# Reading the interface between a minibinder and a bacterial nucleotidyltransferase

The binder covers a surface of a bacterial nucleotidyltransferase made mostly of loops, together with part of a helix and a strand. Every effect on binding described here, like every structure, comes from computation rather than measurement.

Target sequence: MNRDWESVFTTWSQGPSKTEQERAENAERQIRQAIHASEKLKNRNIKVFTQGSYRNRVNVRKDSDVDIGVVCFDTFFPEYPDDNVKAELNKSFSDGVYTYALFKNELEEALVARFGREAVSRGSKSFDIKENTYRVESDVAAFFEHRRYTSVTHYLSGVEMIPDDYTPPRVRNWPDQHYQNGVSKNDATSRRYKRVVRIIKTLCNEMASKKIKSAEDTPSFLVECLVFNASNECFGYQSFKPMVRAVLAELFNNTMNDQKCSEWGEVSELKYLFRSSQPWTRQGAHQFISDAWDYVGYE

Starting design, an 81-residue helical minibinder: SQLKRLVRELDYEDDVKDDVVLMAEYAMQAKGITLAEAIEELLAPLRARRDDPKYTNPSQIDQTEKYIEFLELLEKALAAE

The predicted pose of the binder on its target:
């Protein structure tokens, strides 16, 4: 290709605008106001947070909603390391009266009371709140705390939800650990990690727009996780063209077989990246990396 | 509960049993429906997913088939009550 890839990557590397940051903050505030106005929710232990690409500052186009998480901490979903820990903890646990189903329904009521029935659409995993003249479009997901116990006295705190269509039966996310690990890698790479994430996400989006199958099959979350697993040395270049080349080369080599990337994790490092439970495969990721290399015209 | 008793008495993988209890309880609580109605509510989207050619991941197909299989066992056990 005769394209000036250094200039292109420089443009694609740019972080979210001030306007995009303000949109996320406004969306959070409006959701907090809806909860505060609800007689059923206002006294519950609820946190509202921006999640996904907006929180992690790796969003790449204004073609996605602001993702908002709403977590109620009045109860939790547990996960145990073994039957002994489960049995010991169950001696002190009691069944919560407040169920996830009730919480999700009450959150819908609060959102409808604030925004109106016409503006609130209930999907399987989230409520979609439509944009109008005065507000931005957002996706709102209801969560309880997920607790992954590592012993009787220690657990890792995440979030868990149940999709309305039961596919999958439960979704567990680790947004705080993801955020912290992304910041740590960004700091360790002179703030280049997130720039490269944005570049390769935008590259993937452009390739998908040209009907390249491997890119169509590669979610942006997988791109973020792939770049996270590239060694910090790959980011040690002064310009983006050789930096992206180094990242793609290392990812290509390490996704050639299962053994080289079997211990790779999601950015949170709390789920393995390539296991049968994931919606993607190592082979698909490897094909995308190979096709991205060819698309840029690297040799 | 009737759900947990029936599930405990059936021989199946613990992970599938745990997930089906979660899904059925959610369906009953969210919609105010019976266990029999919840089983039908769960089966419809799982059968649709199994039959959708868009879903090609063998592990996800296998898991979907396990959920369907266990829900059908649960339905039979409930009917025998």
């Amino acid at each position: 290709m005769n394209r000036d890839w250094e200039s292109v990557f420089t443009t694609w590397s740019q972080g979210p605008s001030k306007t995009e940051q303000e949109r996320a903050e406004n969306a959070e505030r409006q959701i907090r106001q809806a909860i505060h106005a609800s007689e059923k929710l206002k006294n519950r232990n609820i946190k509202v947070f921006t999640q996904g690409s907006y929180r992690n500052r790796v969003n790449v186009r204004k073609d996605s909603d602001v993702d908002i998480g709403v977590v109620c901490f009045d109860t939790f979903f547990p996960e145990y390391p073994d039957d002994n820990v489960k049995a010991e903890l169950n001696k002190s646990f009691s069944d919560g009266v407040y169920t996830y189903a009730l919480f999700k329904n009450e959150l819908e009521e609060a959102l409808v009371a604030r925004f109106g029935r016409e503006a609130v659409s209930r999907g399987s995993k989230s409520f979609d709140i439509k944009e109008n003249t005065y507000r931005v479009e957002s996706d709102v997901a209801a969560f309880f705390e997920h607790r992954r116990y590592t012993s009787v006295t220690h657990y890792l705190s995440g979030v868990e939800m149940i999709p309305d269509d039961y596919t999958p039966p439960r979704v567990r996310n680790w947004p705080d650990q993801h955020y912290q690990n992304g910041v740590s890698k960004n700091d360790a790479t002179s703030r280049r990690y997130k720039r490269v994430v944005r570049i390769i996400k935008t590259l993937c989006n452009e390739m998908a727009s040209k009907k390249i199958k491997s890119a169509e099959d590669t979610p942006s979350f997988l791109v973020e996780c792939l770049v996270f697993n590239a060694s910090n040395e790959c980011f040690g270049y002064q310009s983006f063209k050789p930096m992206v080349r180094a990242v793609l080369a290392e990812l290509f080599n390490n996704t050639m077989n299962d053994q080289k990337c079997s211990e790779w994790g999601e950015v949170s490092e709390l789920k393995y990246l390539f296991r049968s439970s994931q919606p993607w495969t190592r082979q698909g990721a490897h094909q995308f990396i190979s096709d991205a290399w060819d698309y840029v015209g690297y040799e | 509960s009737q759900l947990k008793r029936l599930v405990r008495e059936l021989d199946y993988e613990d992970d599938v049993k745990d997930d089906v209890v979660l899904m059925a309880e959610y369906a009953m609580q969210a919609k105010g429906i019976t266990l029999a109605e919840a089983i039908e509510e769960l089966l419809a989207p799982l059968r649709a997913r199994r039959d959708d050619p868009k879903y090609t991941n063998p592990s996800q197909i296998d898991q979907t088939e396990k959920y369907i299989e266990f829900l059908e066992l649960l339905e039979k056990a409930l009917a025998a009550e």

Each variant is made from the current lead, the best design so far, and compared with it. All mutations are in the binder.

## 1. Ala27→Val

Problem: Ala27, in the binder's helix 2, rests against target Tyr166. What does Ala27→Val do?

Solution: The mutation is predicted to be severely damaging, and the starting design remains the lead. No reliable bound arrangement emerges. Valine's branched side chain probably needs more room than Tyr166 leaves.

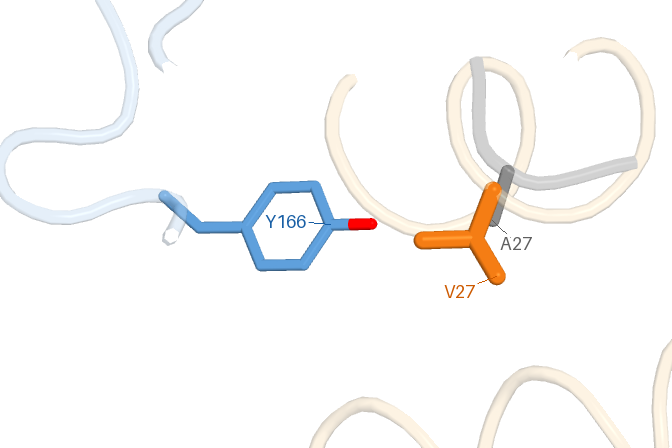
Ala27→Val beside target Tyr166, with the old side chain in gray, the new one in orange and the target in blue. Throughout, dashed lines are the polar contacts of just the one model drawn; the text follows the consensus of the predictions, so the two can differ.

## 2. Pro45→Lys

Problem: Pro45, in helix 3, only grazes target Asp165 and Tyr166. How does Pro45→Lys fare?

Solution: It comes out far ahead in the prediction and becomes the current lead. Lys45 hydrogen-bonds to the backbone of target Asp164 and lies against Tyr166, while binder Leu22 gains contact with target Pro169. Lysine plausibly suits this spot by offering a hydrocarbon stem to the ring and an amine to the backbone. Removing proline may also steady the helix.

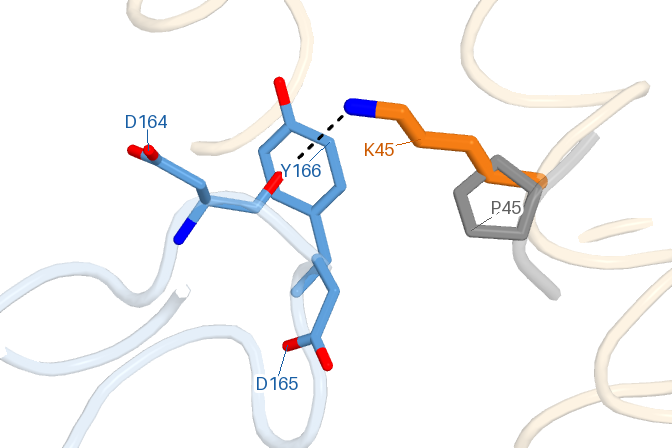
Pro45→Lys with target Asp164, Asp165 and Tyr166.

## 3. Leu42→Tyr

Problem: Leu42, in helix 3, also contacts target Tyr166. What follows from Leu42→Tyr?

Solution: The predicted effect is strongly negative, so leucine stays. The binder can no longer be placed on the target with confidence, perhaps because a long, rigid ring does not fit where leucine did.

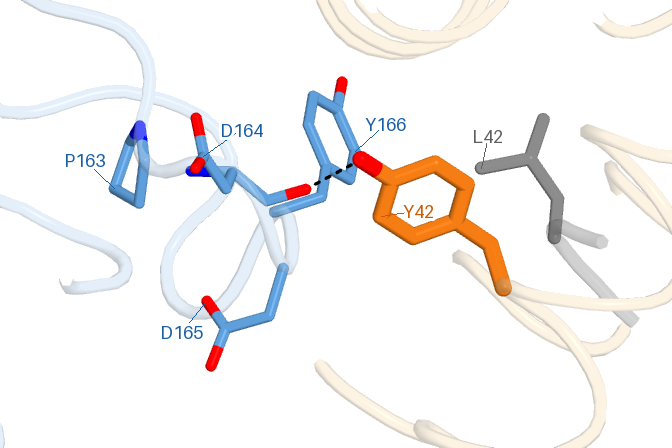
Leu42→Tyr with target Pro163, Asp164, Asp165 and Tyr166.

## 4. Ser59→Thr

Problem: Ser59, in helix 4, touches target Ser276. How does Ser59→Thr compare?

Solution: Predicted affinity is about the same, and the lead is unchanged. Threonine still touches Ser276, although binder Arg49 stops packing against target Thr167. The extra methyl group seems to bring no net benefit.

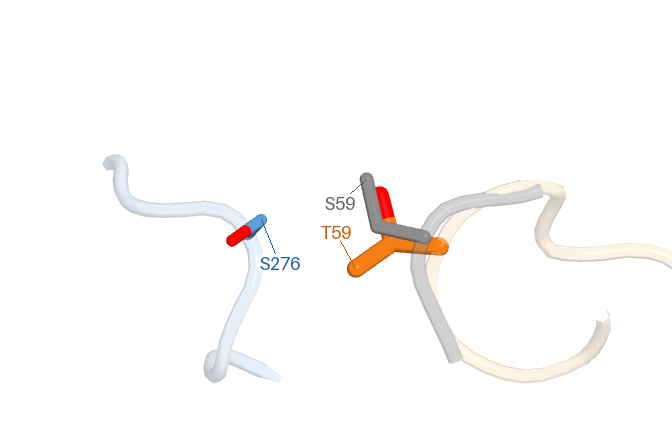
Ser59→Thr next to target Ser276.

## 5. Arg49→Asn

Problem: Arg49, in helix 3, lies against target Thr167 and hydrogen-bonds to it. What happens with Arg49→Asn?

Solution: The mutation is predicted to be advantageous and joins Lys45 in the current lead. Asn49 keeps both interactions with Thr167 and adds a hydrogen bond to the backbone of target Asp165. Binder Tyr55 now meets Thr167 too, while Leu22 loses its contact with target Pro169. A short amide may match this loop's polar groups better than a long, flexible arginine.

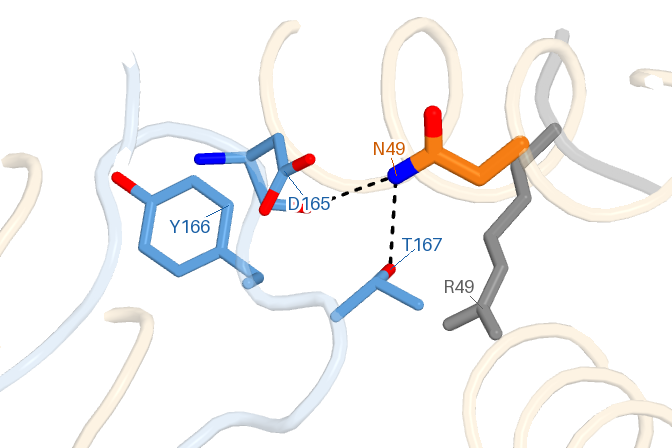
Arg49→Asn with target Asp165, Tyr166 and Thr167.

## 6. Glu41→Val

Problem: Glu41, in helix 3, makes only glancing contact with target Tyr166. What is the effect of Glu41→Val?

Solution: The prediction is essentially level, and the mutation is not kept. Val41 has no lasting contact with the target, which suggests that this position lies outside the working interface.

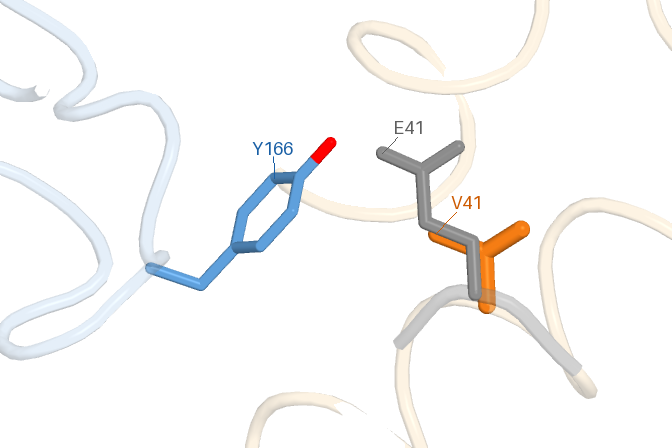
Glu41→Val with target Tyr166.

## 7. Leu22→Phe

Problem: Leu22, in helix 2, sits against target Ile162 and Arg170. How does Leu22→Phe turn out?

Solution: Predicted affinity is much lower, so Leu22 remains. Phenylalanine keeps both contacts and reaches target Phe77. However, binder Asp19 loses contact with target Pro169, and binder Tyr26 loses its hydrogen bonds to target Arg122 and Asp164. The larger ring appears to gain its contact by pushing its neighbors out of register.

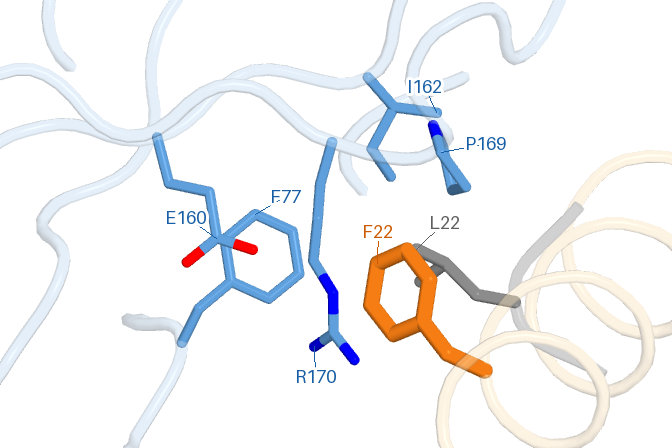
Leu22→Phe among target Phe77, Glu160, Ile162, Pro169 and Arg170.

## 8. Leu46→Pro

Problem: Leu46, in helix 3, leans on target Tyr166. What does Leu46→Pro bring?

Solution: The variant falls far behind in the prediction and is set aside. Its position on the target is uncertain. Proline lacks the backbone hydrogen needed for helical hydrogen bonding, so it may distort the helix as well as remove leucine's packing.

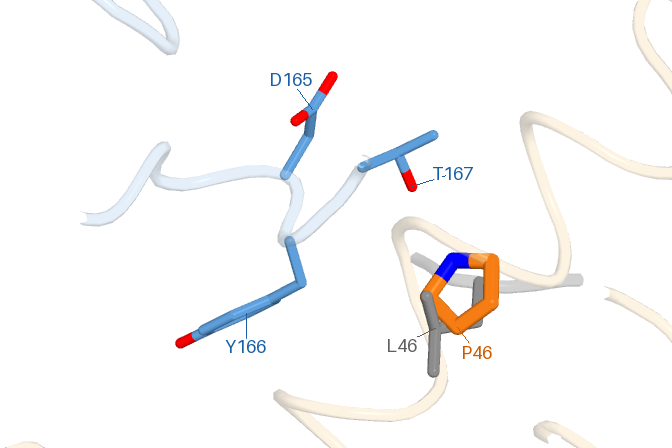
Leu46→Pro, overlaid on the earlier design's pose, with target Asp165, Tyr166 and Thr167.

## 9. Met23→Asp

Problem: Met23, in helix 2, touches target Tyr166 and Pro169. How does the design respond to Met23→Asp?

Solution: The mutation is predicted to be highly damaging, and methionine is retained. No dependable model of the complex results. Aspartate probably puts a charge that is costly to bury where a flexible, nonpolar chain covered two rings.

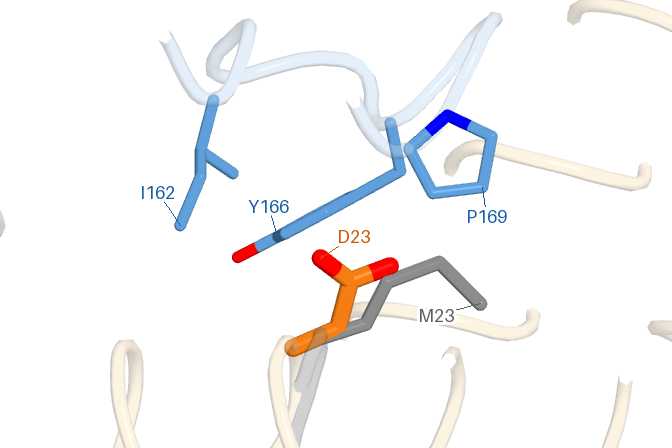
Met23→Asp, overlaid on the earlier design's pose, with target Ile162, Tyr166 and Pro169.

## 10. Gln60→Leu

Problem: Gln60, in helix 4, skims the target loop from Ser276 to Pro279. Where does Gln60→Leu stand?

Solution: It comes out behind in the prediction and is dropped. Leu60 settles against target Thr167 instead. That new contact does not explain the decline, though a polar side chain may be more at home beside these largely polar residues.

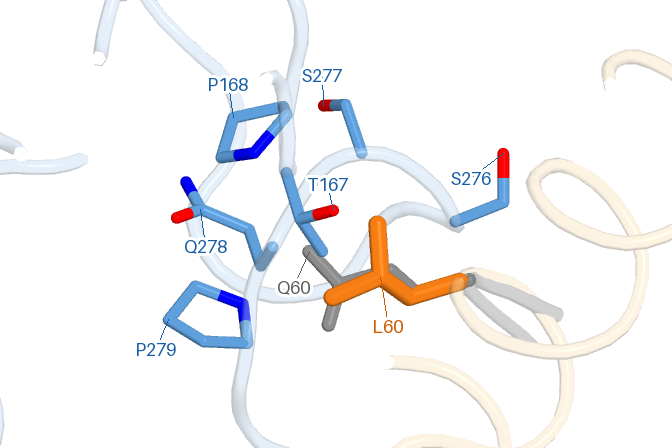
Gln60→Leu with target Thr167, Pro168 and Ser276 through Pro279.

## 11. Asp18→Ala

Problem: Asp18, in helix 2, brushes target Arg170. What comes of Asp18→Ala?

Solution: The mutation is predicted to be tolerated, without a gain, so the lead keeps aspartate. Alanine has similarly faint contact with Arg170, suggesting that the negative charge here contributes little.

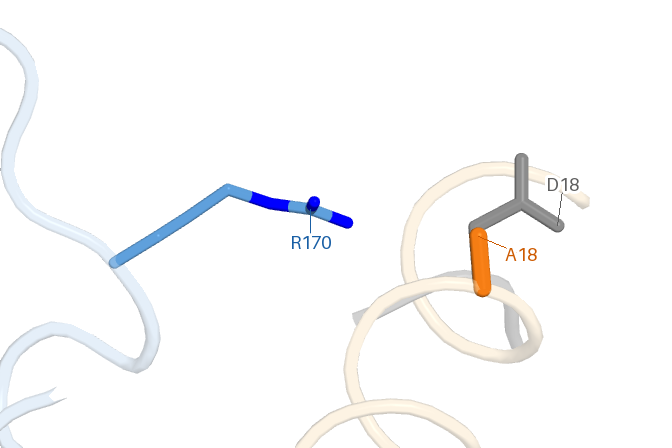
Asp18→Ala near target Arg170.

## 12. Gln29→Arg

Problem: Gln29, in helix 2, rests on target Thr99. How does Gln29→Arg perform?

Solution: The predicted effect is large and negative, and glutamine stays. Arginine still touches Thr99, so the contacts leave this result unexplained. Its added charge or length could be responsible.

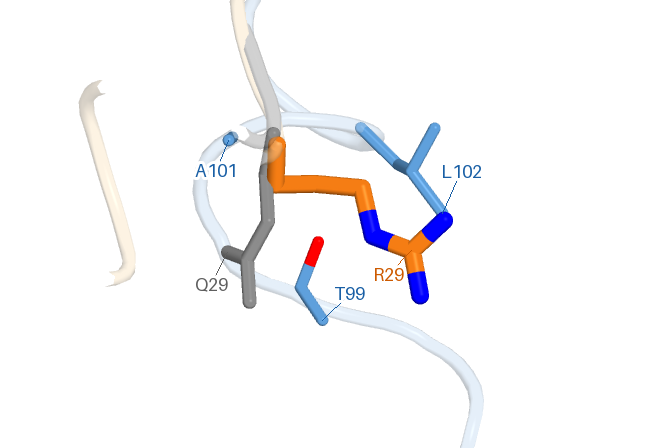
Gln29→Arg with target Thr99, Ala101 and Leu102.

## 13. Leu43→Arg

Problem: Leu43, in helix 3, has no persistent contact with the target. What does Leu43→Arg do?

Solution: Predicted affinity hardly moves, and the current lead stands. Arg43 does not engage the target either. Elsewhere, binder Asn57 gains a hydrogen bond to the backbone of target Arg275 and a contact with Trp280, but these bring no evident overall advantage.

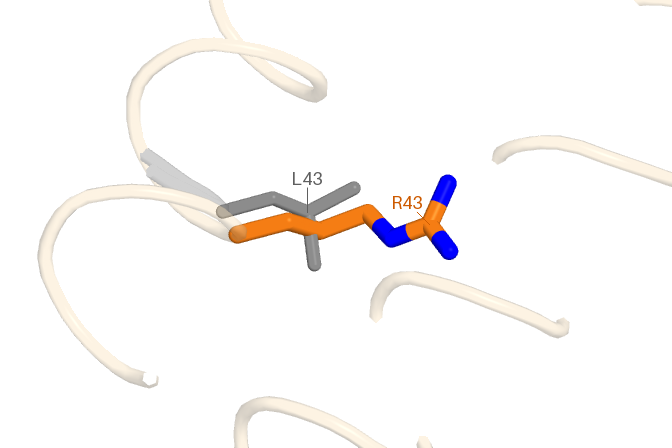
Leu43→Arg, with no target residue near enough to be drawn.

## 14. Tyr26→Gln

Problem: Tyr26, in helix 2, sits among target Tyr100, Ala101, Ile162 and Tyr166 and hydrogen-bonds to Arg122 and Asp164. What is the result of Tyr26→Gln?

Solution: Predicted affinity is far lower, and the mutation is discarded. Gln26 hydrogen-bonds to the backbone of Ala101 and still touches Ile162, while binder Gln29 gains contact with target Leu102. These apparently cannot replace tyrosine's broad packing and its bonds to Arg122 and Asp164.

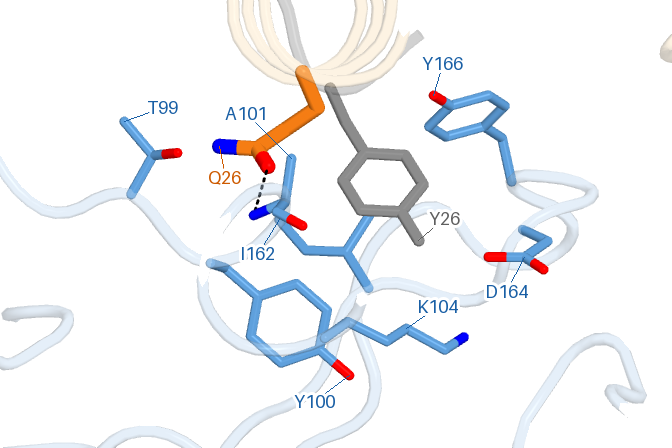
Tyr26→Gln among target residues including Tyr100, Ala101, Ile162, Asp164 and Tyr166.

## 15. Asn57→Asp

Problem: Asn57, in a binder loop, hydrogen-bonds to the backbone of target Gln278. How does Asn57→Asp compare?

Solution: The predicted effect is negative, so asparagine is kept. Asp57 loses the hydrogen bond and only grazes target Ser276 and Gln278. A likely reason is that asparagine can donate a hydrogen bond to a backbone carbonyl, whereas charged aspartate cannot.

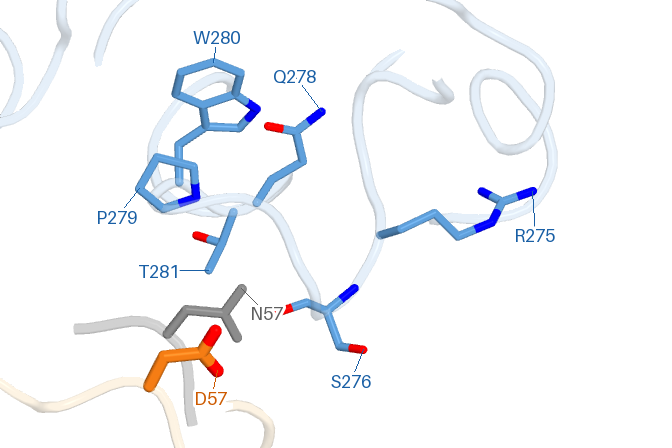
Asn57→Asp with target residues including Arg275, Ser276, Gln278 and Trp280.

## 16. Tyr26→Leu

Problem: In the current lead, Tyr26 contacts target Tyr100, Ala101, Ile162 and Tyr166, with hydrogen bonds to Arg122 and Asp164. What happens with Tyr26→Leu?

Solution: The variant comes out far behind in the prediction, and tyrosine stays. No convincing binding arrangement is found. Since neither polar glutamine nor nonpolar leucine substitutes, the site probably needs the ring and the hydroxyl together, although neither variant separates their contributions.

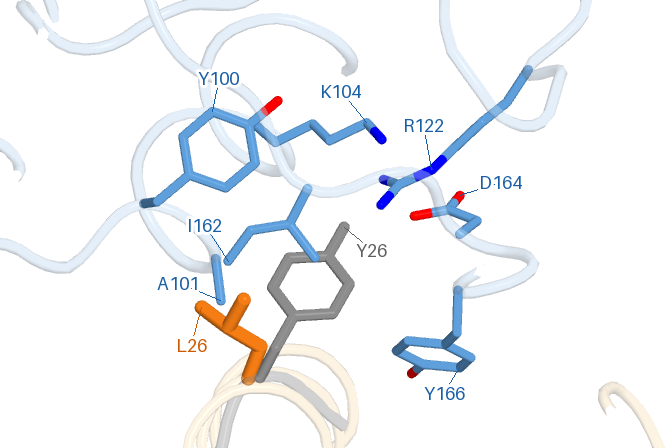
Tyr26→Leu, overlaid on the earlier design's pose, with target residues including Tyr100, Arg122, Ile162, Asp164 and Tyr166.

## The resulting design

The best design overall is variant 5, which carries Pro45→Lys and Arg49→Asn. It comes out far ahead of the starting design in the prediction, and its interface is modelled with confidence.

Final sequence: SQLKRLVRELDYEDDVKDDVVLMAEYAMQAKGITLAEAIEELLAKLRANRDDPKYTNPSQIDQTEKYIEFLELLEKALAAE

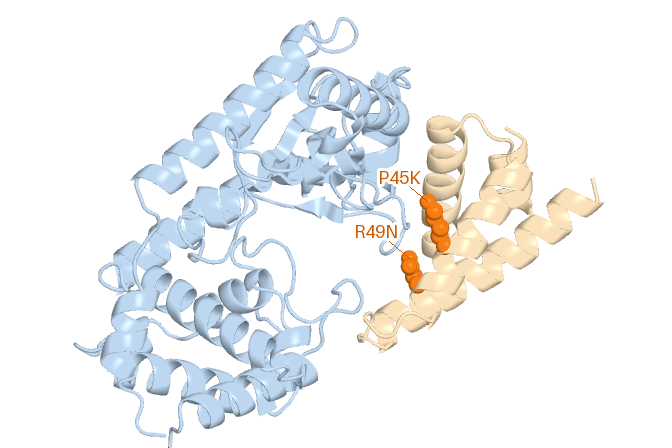
The whole final complex, with the target in pale blue, the binder in pale orange and the side chains from Pro45→Lys and Arg49→Asn as orange spheres.

## What does this target want from a binder?

The predictions favor a closely fitted nonpolar surface around target Ile162, Tyr166 and Pro169, supplied by binder Leu22, Met23, Leu42 and Leu46, with a small alanine at position 27. They also favor tyrosine at position 26, where it combines aromatic packing with hydrogen bonds to target Arg122 and Asp164.

Around this core, they favor side chains that can donate hydrogen bonds to the target's loop backbone: binder Lys45 to Asp164, Asn49 to Asp165 and Asn57 to Gln278. Binder Asp19 forms a modelled salt bridge with target Arg170, though no variant tests it. Binder positions 18, 41, 43 and 59 each tolerate the one mutation tried.

The predictions argue against extra bulk at binder positions 22, 27 and 42, aspartate at 23 or 57, proline at 46, arginine at 29, leucine at 60, and exchanging Tyr26 for a smaller, nonaromatic side chain.